Side-chain changes in a minibinder against a Leptospira glycosyl transferase

The starting design was a 78-residue minibinder that rested its first helix, a loop and its first strand against a putative family 2 glycosyl transferase from Leptospira, or possibly one domain of it. Every structure and outcome here came from computation, and no affinity was measured.

Target sequence: MKKNHLSIIIPCYNECNRLPQYLDTLMITFQKKSNVDFIIVDDGSPKKEFLKLKQNIEHHLSNPKIQLLRYELNLGKGGAIQFGLQVAKGNYVGFVDADGATPAYELQRIWDHIDTHKDIDLIVGSRIPMLGRSVKKSFYRHIANRVFSYYFHKIFKIQMYDPQCGCKIFKKSLYETMKEKITDLRWLWDTQLIVLSYRNQKKIFEFPIDWNEIPDSKFNFLKDSWVVLYSAWKYRNII

Starting design: MSEEEFRKMIVRLLFEFLKEVLERKGLDTSNVSLVIMKRLPDPNAAIKLRLEIEDGEGNILVIERFYNEKGELLEERE

Predicted starting complex, target first:
Amino acid sequence: MKKNHLSIIIPCYNECNRLPQYLDTLMITFQKKSNVDFIIVDDGSPKKEFLKLKQNIEHHLSNPKIQLLRYELNLGKGGAIQFGLQVAKGNYVGFVDADGATPAYELQRIWDHIDTHKDIDLIVGSRIPMLGRSVKKSFYRHIANRVFSYYFHKIFKIQMYDPQCGCKIFKKSLYETMKEKITDLRWLWDTQLIVLSYRNQKKIFEFPIDWNEIPDSKFNFLKDSWVVLYSAWKYRNII
Amino acid sequence: MSEEEFRKMIVRLLFEFLKEVLERKGLDTSNVSLVIMKRLPDPNAAIKLRLEIEDGEGNILVIERFYNEKGELLEERE
């Protein structure tokens, strides 16, 4: 008997307005899936923002599939994911952005795909504009994504369209074998996961998904771009 | 210590604390209802970690740990 259970981590920072609506769609989409749970990790939002979030999702908190966790120090997206992984009970784990840019039905499509392709170690959502996909993002966001993807390829020698996509699902056992080497607490946590997985010959699948960009990004282009580029260079030899 | 190194230390301390408390109390991660991690202004007691754990009887168990800037445990309160 093989029971696959998925734990989805939702790292969140000042998302009291966007997460409640997204969580509604997730609960509807997964209402008949007893093997999926969600772990919301508030990554040090100001107390009033957290209390507003908690109030706005209170109707979900009695659901045993929902767990809300918080700490007061902002660790970064990678830190929040890593904390969520400590409490995740699924043999499959993953994360999605809290803003709802990844439609709930795409997360379901990825999970259904894994159920028939259990040899895949890591699925990376990919915002590929192509026939049959609806990828909505600004021109400037698109250009920035293409620049990073070129830089990623040059630094790591890995051909991947969208390494930065905020939707990824993977075997928990994959993470457990590599966790001591995944050290970034901010924007490159998932990059380290991808690079380590690739260099250890794990099976990675880039899964084209619909994407609905939400304008109020927590990513500061000037400051965070510099941090991202420097960190990627620093990690270039990670094995 | 850089800010990045400090945050990585805090994450390590939190994971150790969580694991030790859950093992000691015979509980699992589903019992965790709240985690607080706070940087304090006192350089000798720089880090506060607090776990709130709900047992199966509806009681809230609160355990706190305080660490110095070097990550050395100073005090645990239950």

Along the binder's helix, Val11 lay against target Leu75 and Leu185, while Leu14 and Phe15 met target Phe83. Loop residue Thr29 touched target Val87. In the binder's strand, Met37 formed backbone hydrogen bonds with target Glu72 and Leu73, and Lys38 made a salt bridge to that glutamate. Each design was compared with the parent sequence, meaning the best one so far, and only improvements were carried forward.

1. Val35Gln replaced a strand valine that touched target Phe83. In the prediction, the change seemed binding-neutral and was not kept. The binder shifted, placing Gln35 against target Glu72 and its own Leu18 against target Phe83 and Val87. That new hydrophobic contact may have offset the lost one.

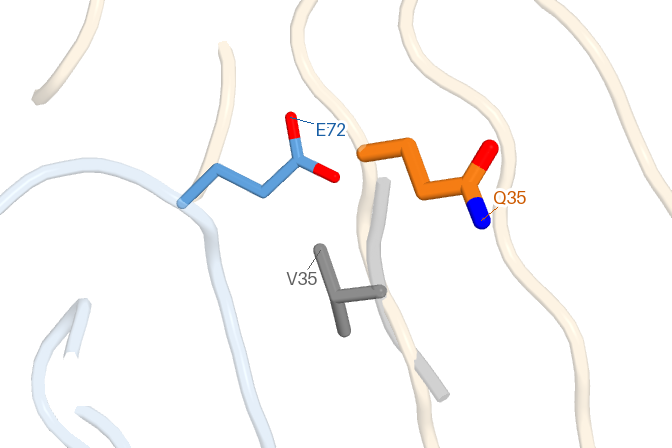
Val35Gln beside target Glu72, with the old binder laid onto the new pose, the old side chain gray, the new one orange and the target blue. Dashes in these pictures mark polar contacts in a single prediction; the text counts only contacts that most of the models share.

2. Arg7Ala shortened a helix arginine that hydrogen-bonded to the backbone of target Asn74 and leaned on target Leu75. With this change made, the parent sequence was predicted to be the better binder. The variant could not be placed reliably, perhaps because alanine offers neither the reach nor the hydrogen-bonding side chain.

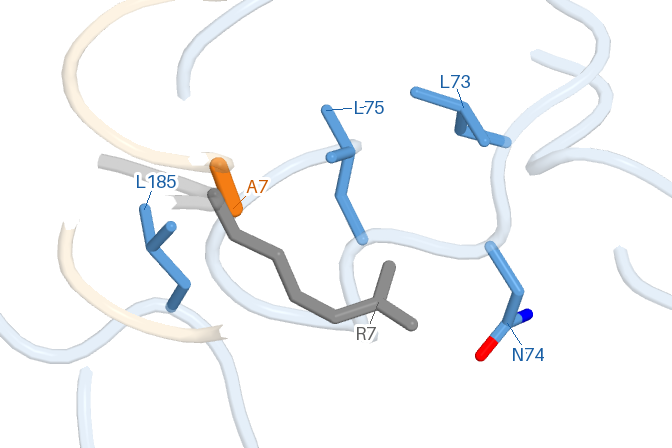
Arg7Ala with target Leu73, Asn74, Leu75 and Leu185.

3. Glu4Lys reversed the charge of a helix residue that formed a salt bridge with target Lys234 but also sat near target Asp184. The binder carrying it underperformed the parent sequence in predicted binding. Its placement was uncertain, but exchanging attraction to Lys234 for repulsion plausibly outweighed any benefit near the aspartate.

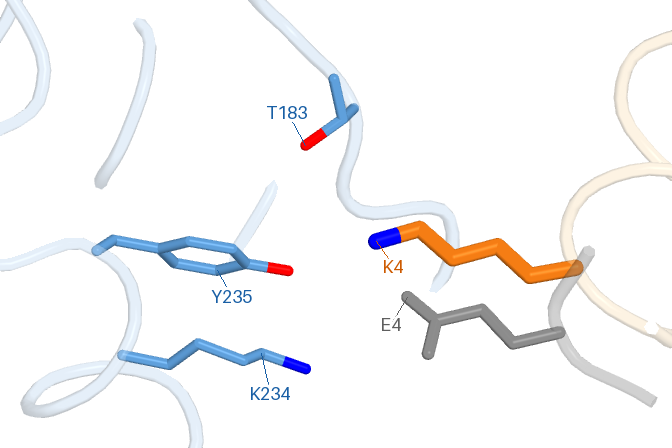
Glu4Lys with target Thr183, Lys234 and Tyr235.

4. Leu34Phe enlarged a strand residue that only grazed target Arg70. The change seemed to leave computed binding about where it was. Phe34 settled against target Phe50 and Arg70, yet the extra contact brought no clear advantage, and leucine stayed.

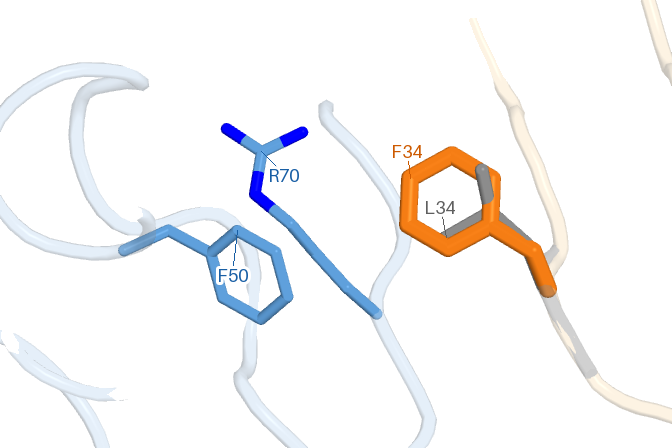
Leu34Phe with target Phe50 and Arg70.

5. Lys19Arg exchanged one positive side chain for another at a helix position with no consistent target contact. Once it was in place, the parent sequence was outperformed in predicted binding, and Arg19 was carried forward. The arginine had no consistent partner either, so the contacts did not explain the gain.

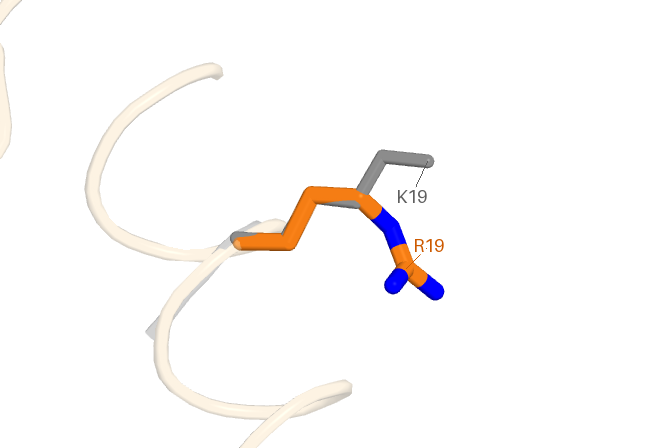
Lys19Arg, with no target residue near enough to be drawn.

6. Phe15Tyr added a hydroxyl to the helix ring that nestled against target Gln82, Phe83 and Gln86. This design fell short of the parent sequence in modelled binding. Of those three partners, Tyr15 retained only Gln86, and binder Met37 lost target Leu75. The hydroxyl, which is costly to bury without a partner, may have drawn the ring away from target Phe83.

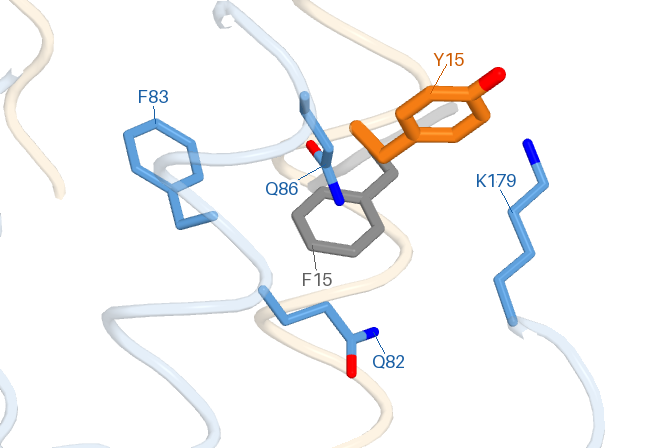
Phe15Tyr with target Gln82, Phe83, Gln86 and Lys179.

7. Thr29Phe replaced a loop threonine that touched target Val87, hydrogen-bonded to its backbone, and used its own backbone to bond with target Gln67. The change appeared to hurt predicted binding. Phe29 lay against target Gln86 and Val87, but both hydrogen bonds disappeared, as did one from binder Val32 to target Gln67. The ring's packing was probably poor compensation for that polar network.

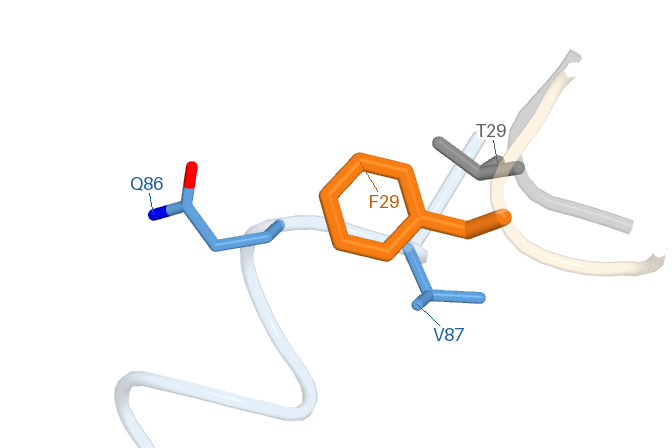
Thr29Phe with target Gln86 and Val87.

8. Val11Asn + Phe15Trp altered two helix residues: the valine touched target Leu75 and Leu185, and the phenylalanine target Gln82, Phe83 and Gln86. With both changes made, the parent sequence was expected to be the better binder by far. No dependable pose emerged. A polar amide among leucines and an oversized ring were both plausible causes, but their effects could not be separated.

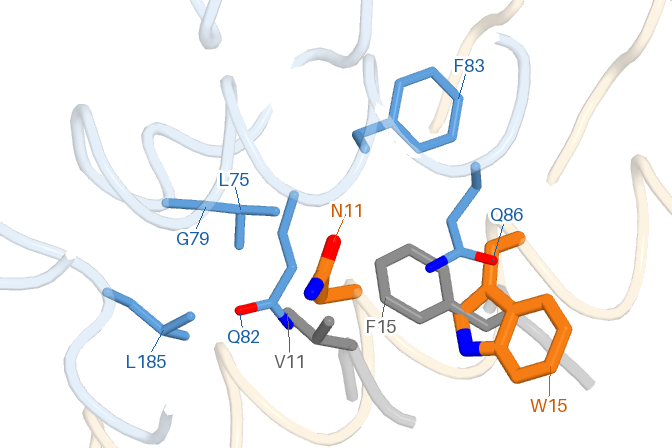
Val11Asn + Phe15Trp with target Leu75, Gly79, Gln82, Phe83, Gln86 and Leu185.

9. Leu14Gln + Leu22Tyr replaced two helix leucines, the first touching target Phe83 and the second lacking a regular partner. The binder carrying them far outperformed the parent sequence in predicted binding and took its place. Tyr22 hydrogen-bonded to target Gln67 and rested on target Val87, while Gln14 only brushed target Tyr71 and Phe83. The pose moved, bringing binder Leu18 onto target Phe83 and Val87 and taking Lys8 and Val11 off target Leu185. The helix may have found a better seat, though this design alone could not assign the credit.

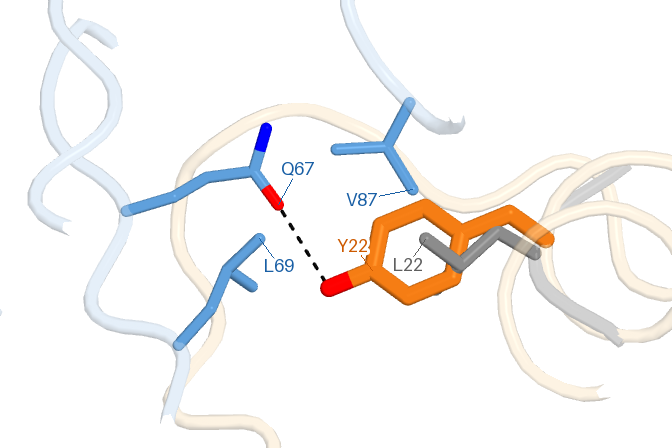
Leu22Tyr with target Gln67, Leu69 and Val87, the old binder laid onto the new pose.

10. Val35Pro changed a strand residue that now shared a backbone hydrogen bond with target Arg70 as well as touching target Phe83. It seemed to hurt computed binding severely, and no reliable arrangement was found. Proline lacks a backbone amide hydrogen and distorts strands, so it probably disrupted pairing with the target's strand. Glutamine, tolerated earlier, had left the backbone chemistry intact.

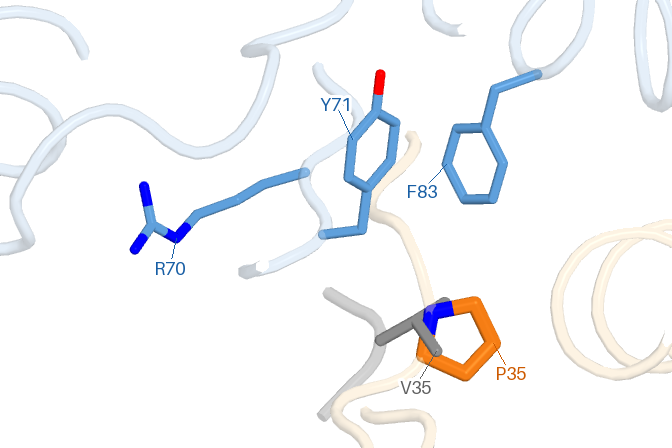
Val35Pro laid onto the earlier pose, with target Arg70, Tyr71 and Phe83.

11. Gln14Ala trimmed the helix glutamine that skimmed target Tyr71 and Phe83. With alanine there, the parent sequence was matched in predicted binding, so Gln14 remained. Ala14 touched target Phe83, and binder Met37 gained target Tyr71, while a few other contacts lapsed. The glutamine's amide therefore seemed to contribute little.

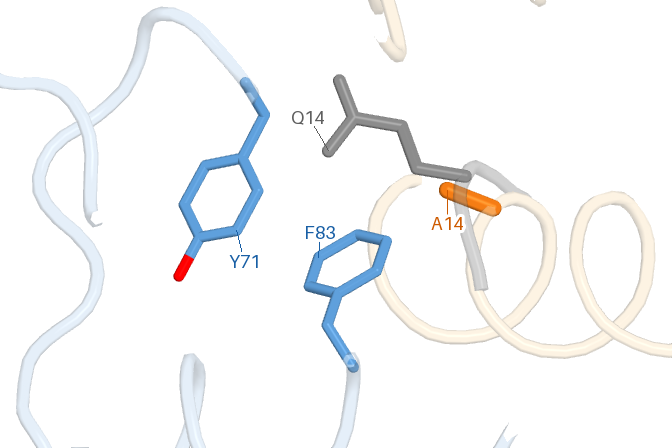
Gln14Ala with target Tyr71 and Phe83.

12. Val32Tyr replaced a loop valine lying against target Lys54, Leu61 and Leu68. The resulting binder roughly equalled the parent sequence in modelled binding and was set aside. Tyr32 made only glancing contact with target Ile66 and Gln67, suggesting that the valine's packing was dispensable.

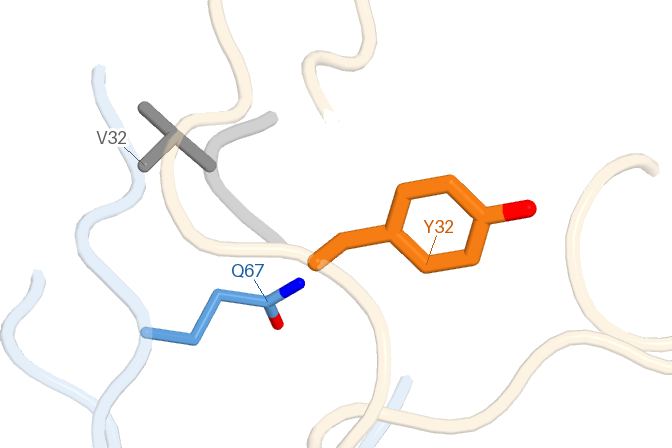
Val32Tyr with target Gln67, the old binder laid onto the new pose.

13. Leu18Lys put a charge at the helix position covering target Phe83 and Val87. The prediction pointed to a large loss of binding. The variant had no trustworthy pose, probably because lysine would have to shed water against a hydrophobic patch with nothing to balance its charge.

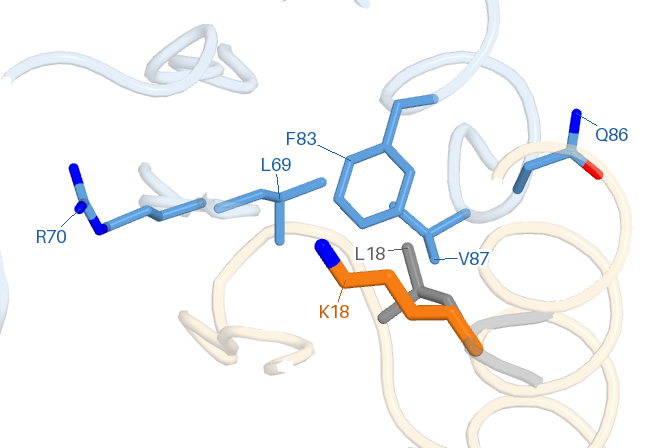
Leu18Lys laid onto the earlier pose, with target Leu69, Arg70, Phe83, Gln86 and Val87.

14. Tyr22Val + Asn31Ile removed the tyrosine that engaged target Gln67 and Val87, along with a loop asparagine whose backbone paired with target Leu68. After these changes, the parent sequence remained the better predicted binder. In a shifted pose, Val22 still touched target Val87 but lacked the hydrogen bond, and Ile31 had no lasting contact. Binder Ser33 also lost its backbone pairing with target Arg70. The missing hydrogen bonds likely mattered, though neither change could be blamed alone.

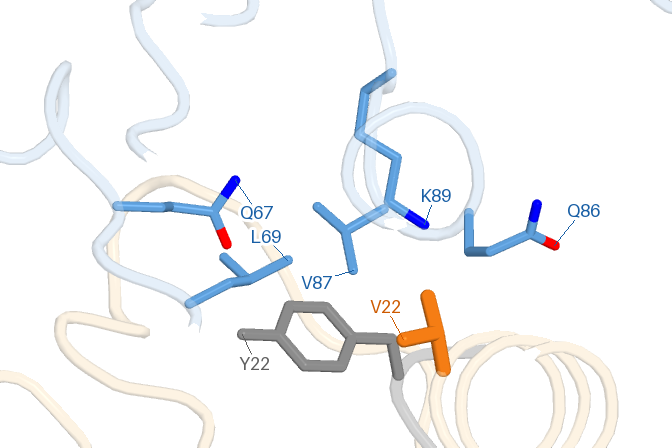
Tyr22Val with target Gln67, Leu69, Gln86, Val87 and Lys89.

15. Tyr22Leu restored the original leucine in place of the tyrosine that bonded to target Gln67 and covered target Val87. This binder fell far below the parent sequence in computed binding. Leu22 scarcely reached Val87, and the pose moved so that binder Val35 paired with target Leu68 in place of Asn31. This single reversal pointed to tyrosine as the main source of the gain in design 9, probably through its reach and hydroxyl. The contacts did not explain why design 14 suffered less.

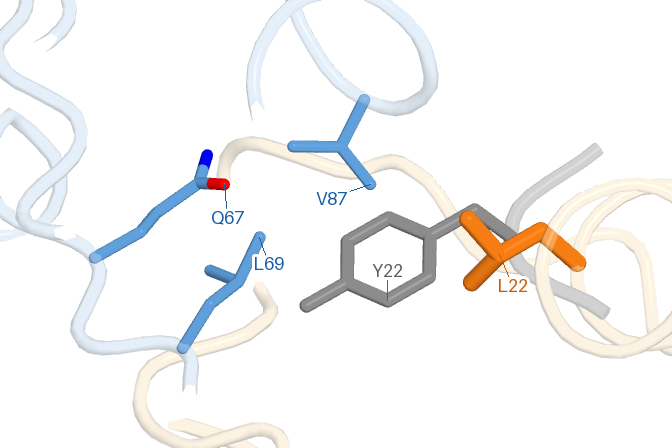
Tyr22Leu with target Gln67, Leu69 and Val87.

16. Gly56Lys added a long side chain at a loop position that just brushed target Leu61. The change seemed to help predicted binding and was kept. Lys56 hydrogen-bonded to the backbones of target Leu61, Asn63 and Ile66 and lay against target Ser62. Its amino group probably suited the carbonyl oxygens exposed around this loop. The binder also shifted, giving its Asp28 a salt bridge to target Lys89 and its Thr29 a hydrogen bond to target Asp37.

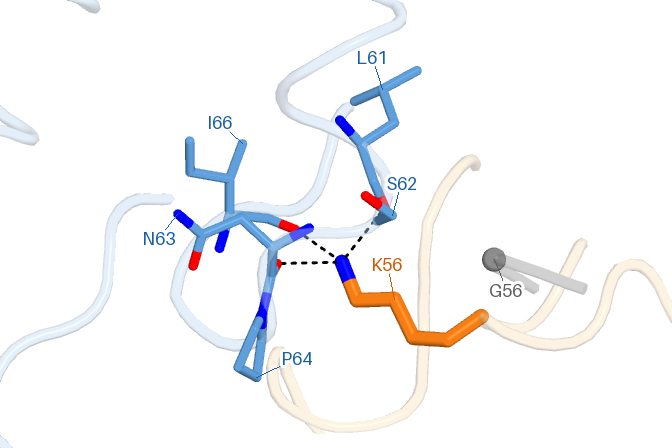
Gly56Lys with target Leu61, Ser62, Asn63, Pro64 and Ile66.

Design 16 was the best overall, carrying Leu14Gln + Lys19Arg + Leu22Tyr + Gly56Lys. It was predicted to bind far better than the start, and its interface was modelled with confidence.

Final design: MSEEEFRKMIVRLQFEFLREVYERKGLDTSNVSLVIMKRLPDPNAAIKLRLEIEDKEGNILVIERFYNEKGELLEERE

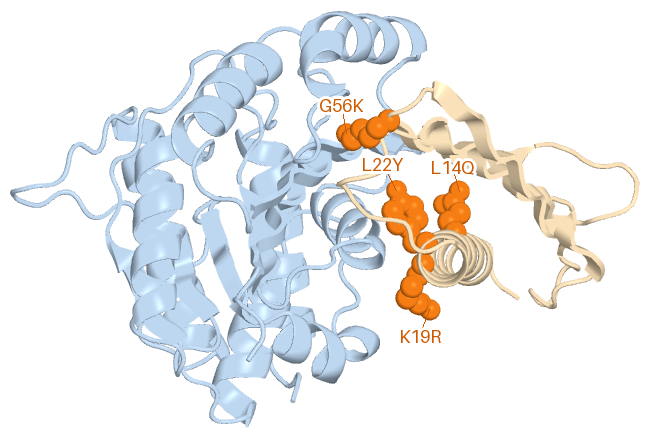
The final complex, with the target pale blue, the binder pale orange and the side chains that differ from the start as orange spheres.

The predictions favored a binder that covered the hydrophobic surface of target Leu75, Phe83 and Val87 with Val11, Phe15 and Leu18, and extended it with Tyr22, whose hydroxyl could reach target Gln67. They also favored a regular strand, with binder Ser33, Val35 and Met37 pairing along the backbone of target Leu68 and Arg70. In the binder's loops, a small hydrogen-bonding residue suited position 29, and a long, positive donor suited position 56. Arginine was preferred to lysine at 19 and eventually bonded to target Gln86, while binder positions 14, 32 and 34 tolerated the single changes tried.

The predictions disfavored a positive charge at binder position 18, proline at 35, tyrosine at 15, a bulky ring at 29, an aliphatic residue at 22, and Val11Asn + Phe15Trp together. Losing Arg7 or reversing the charge of Glu4 was also unfavorable in the starting pose, although neither residue belonged to the final interface.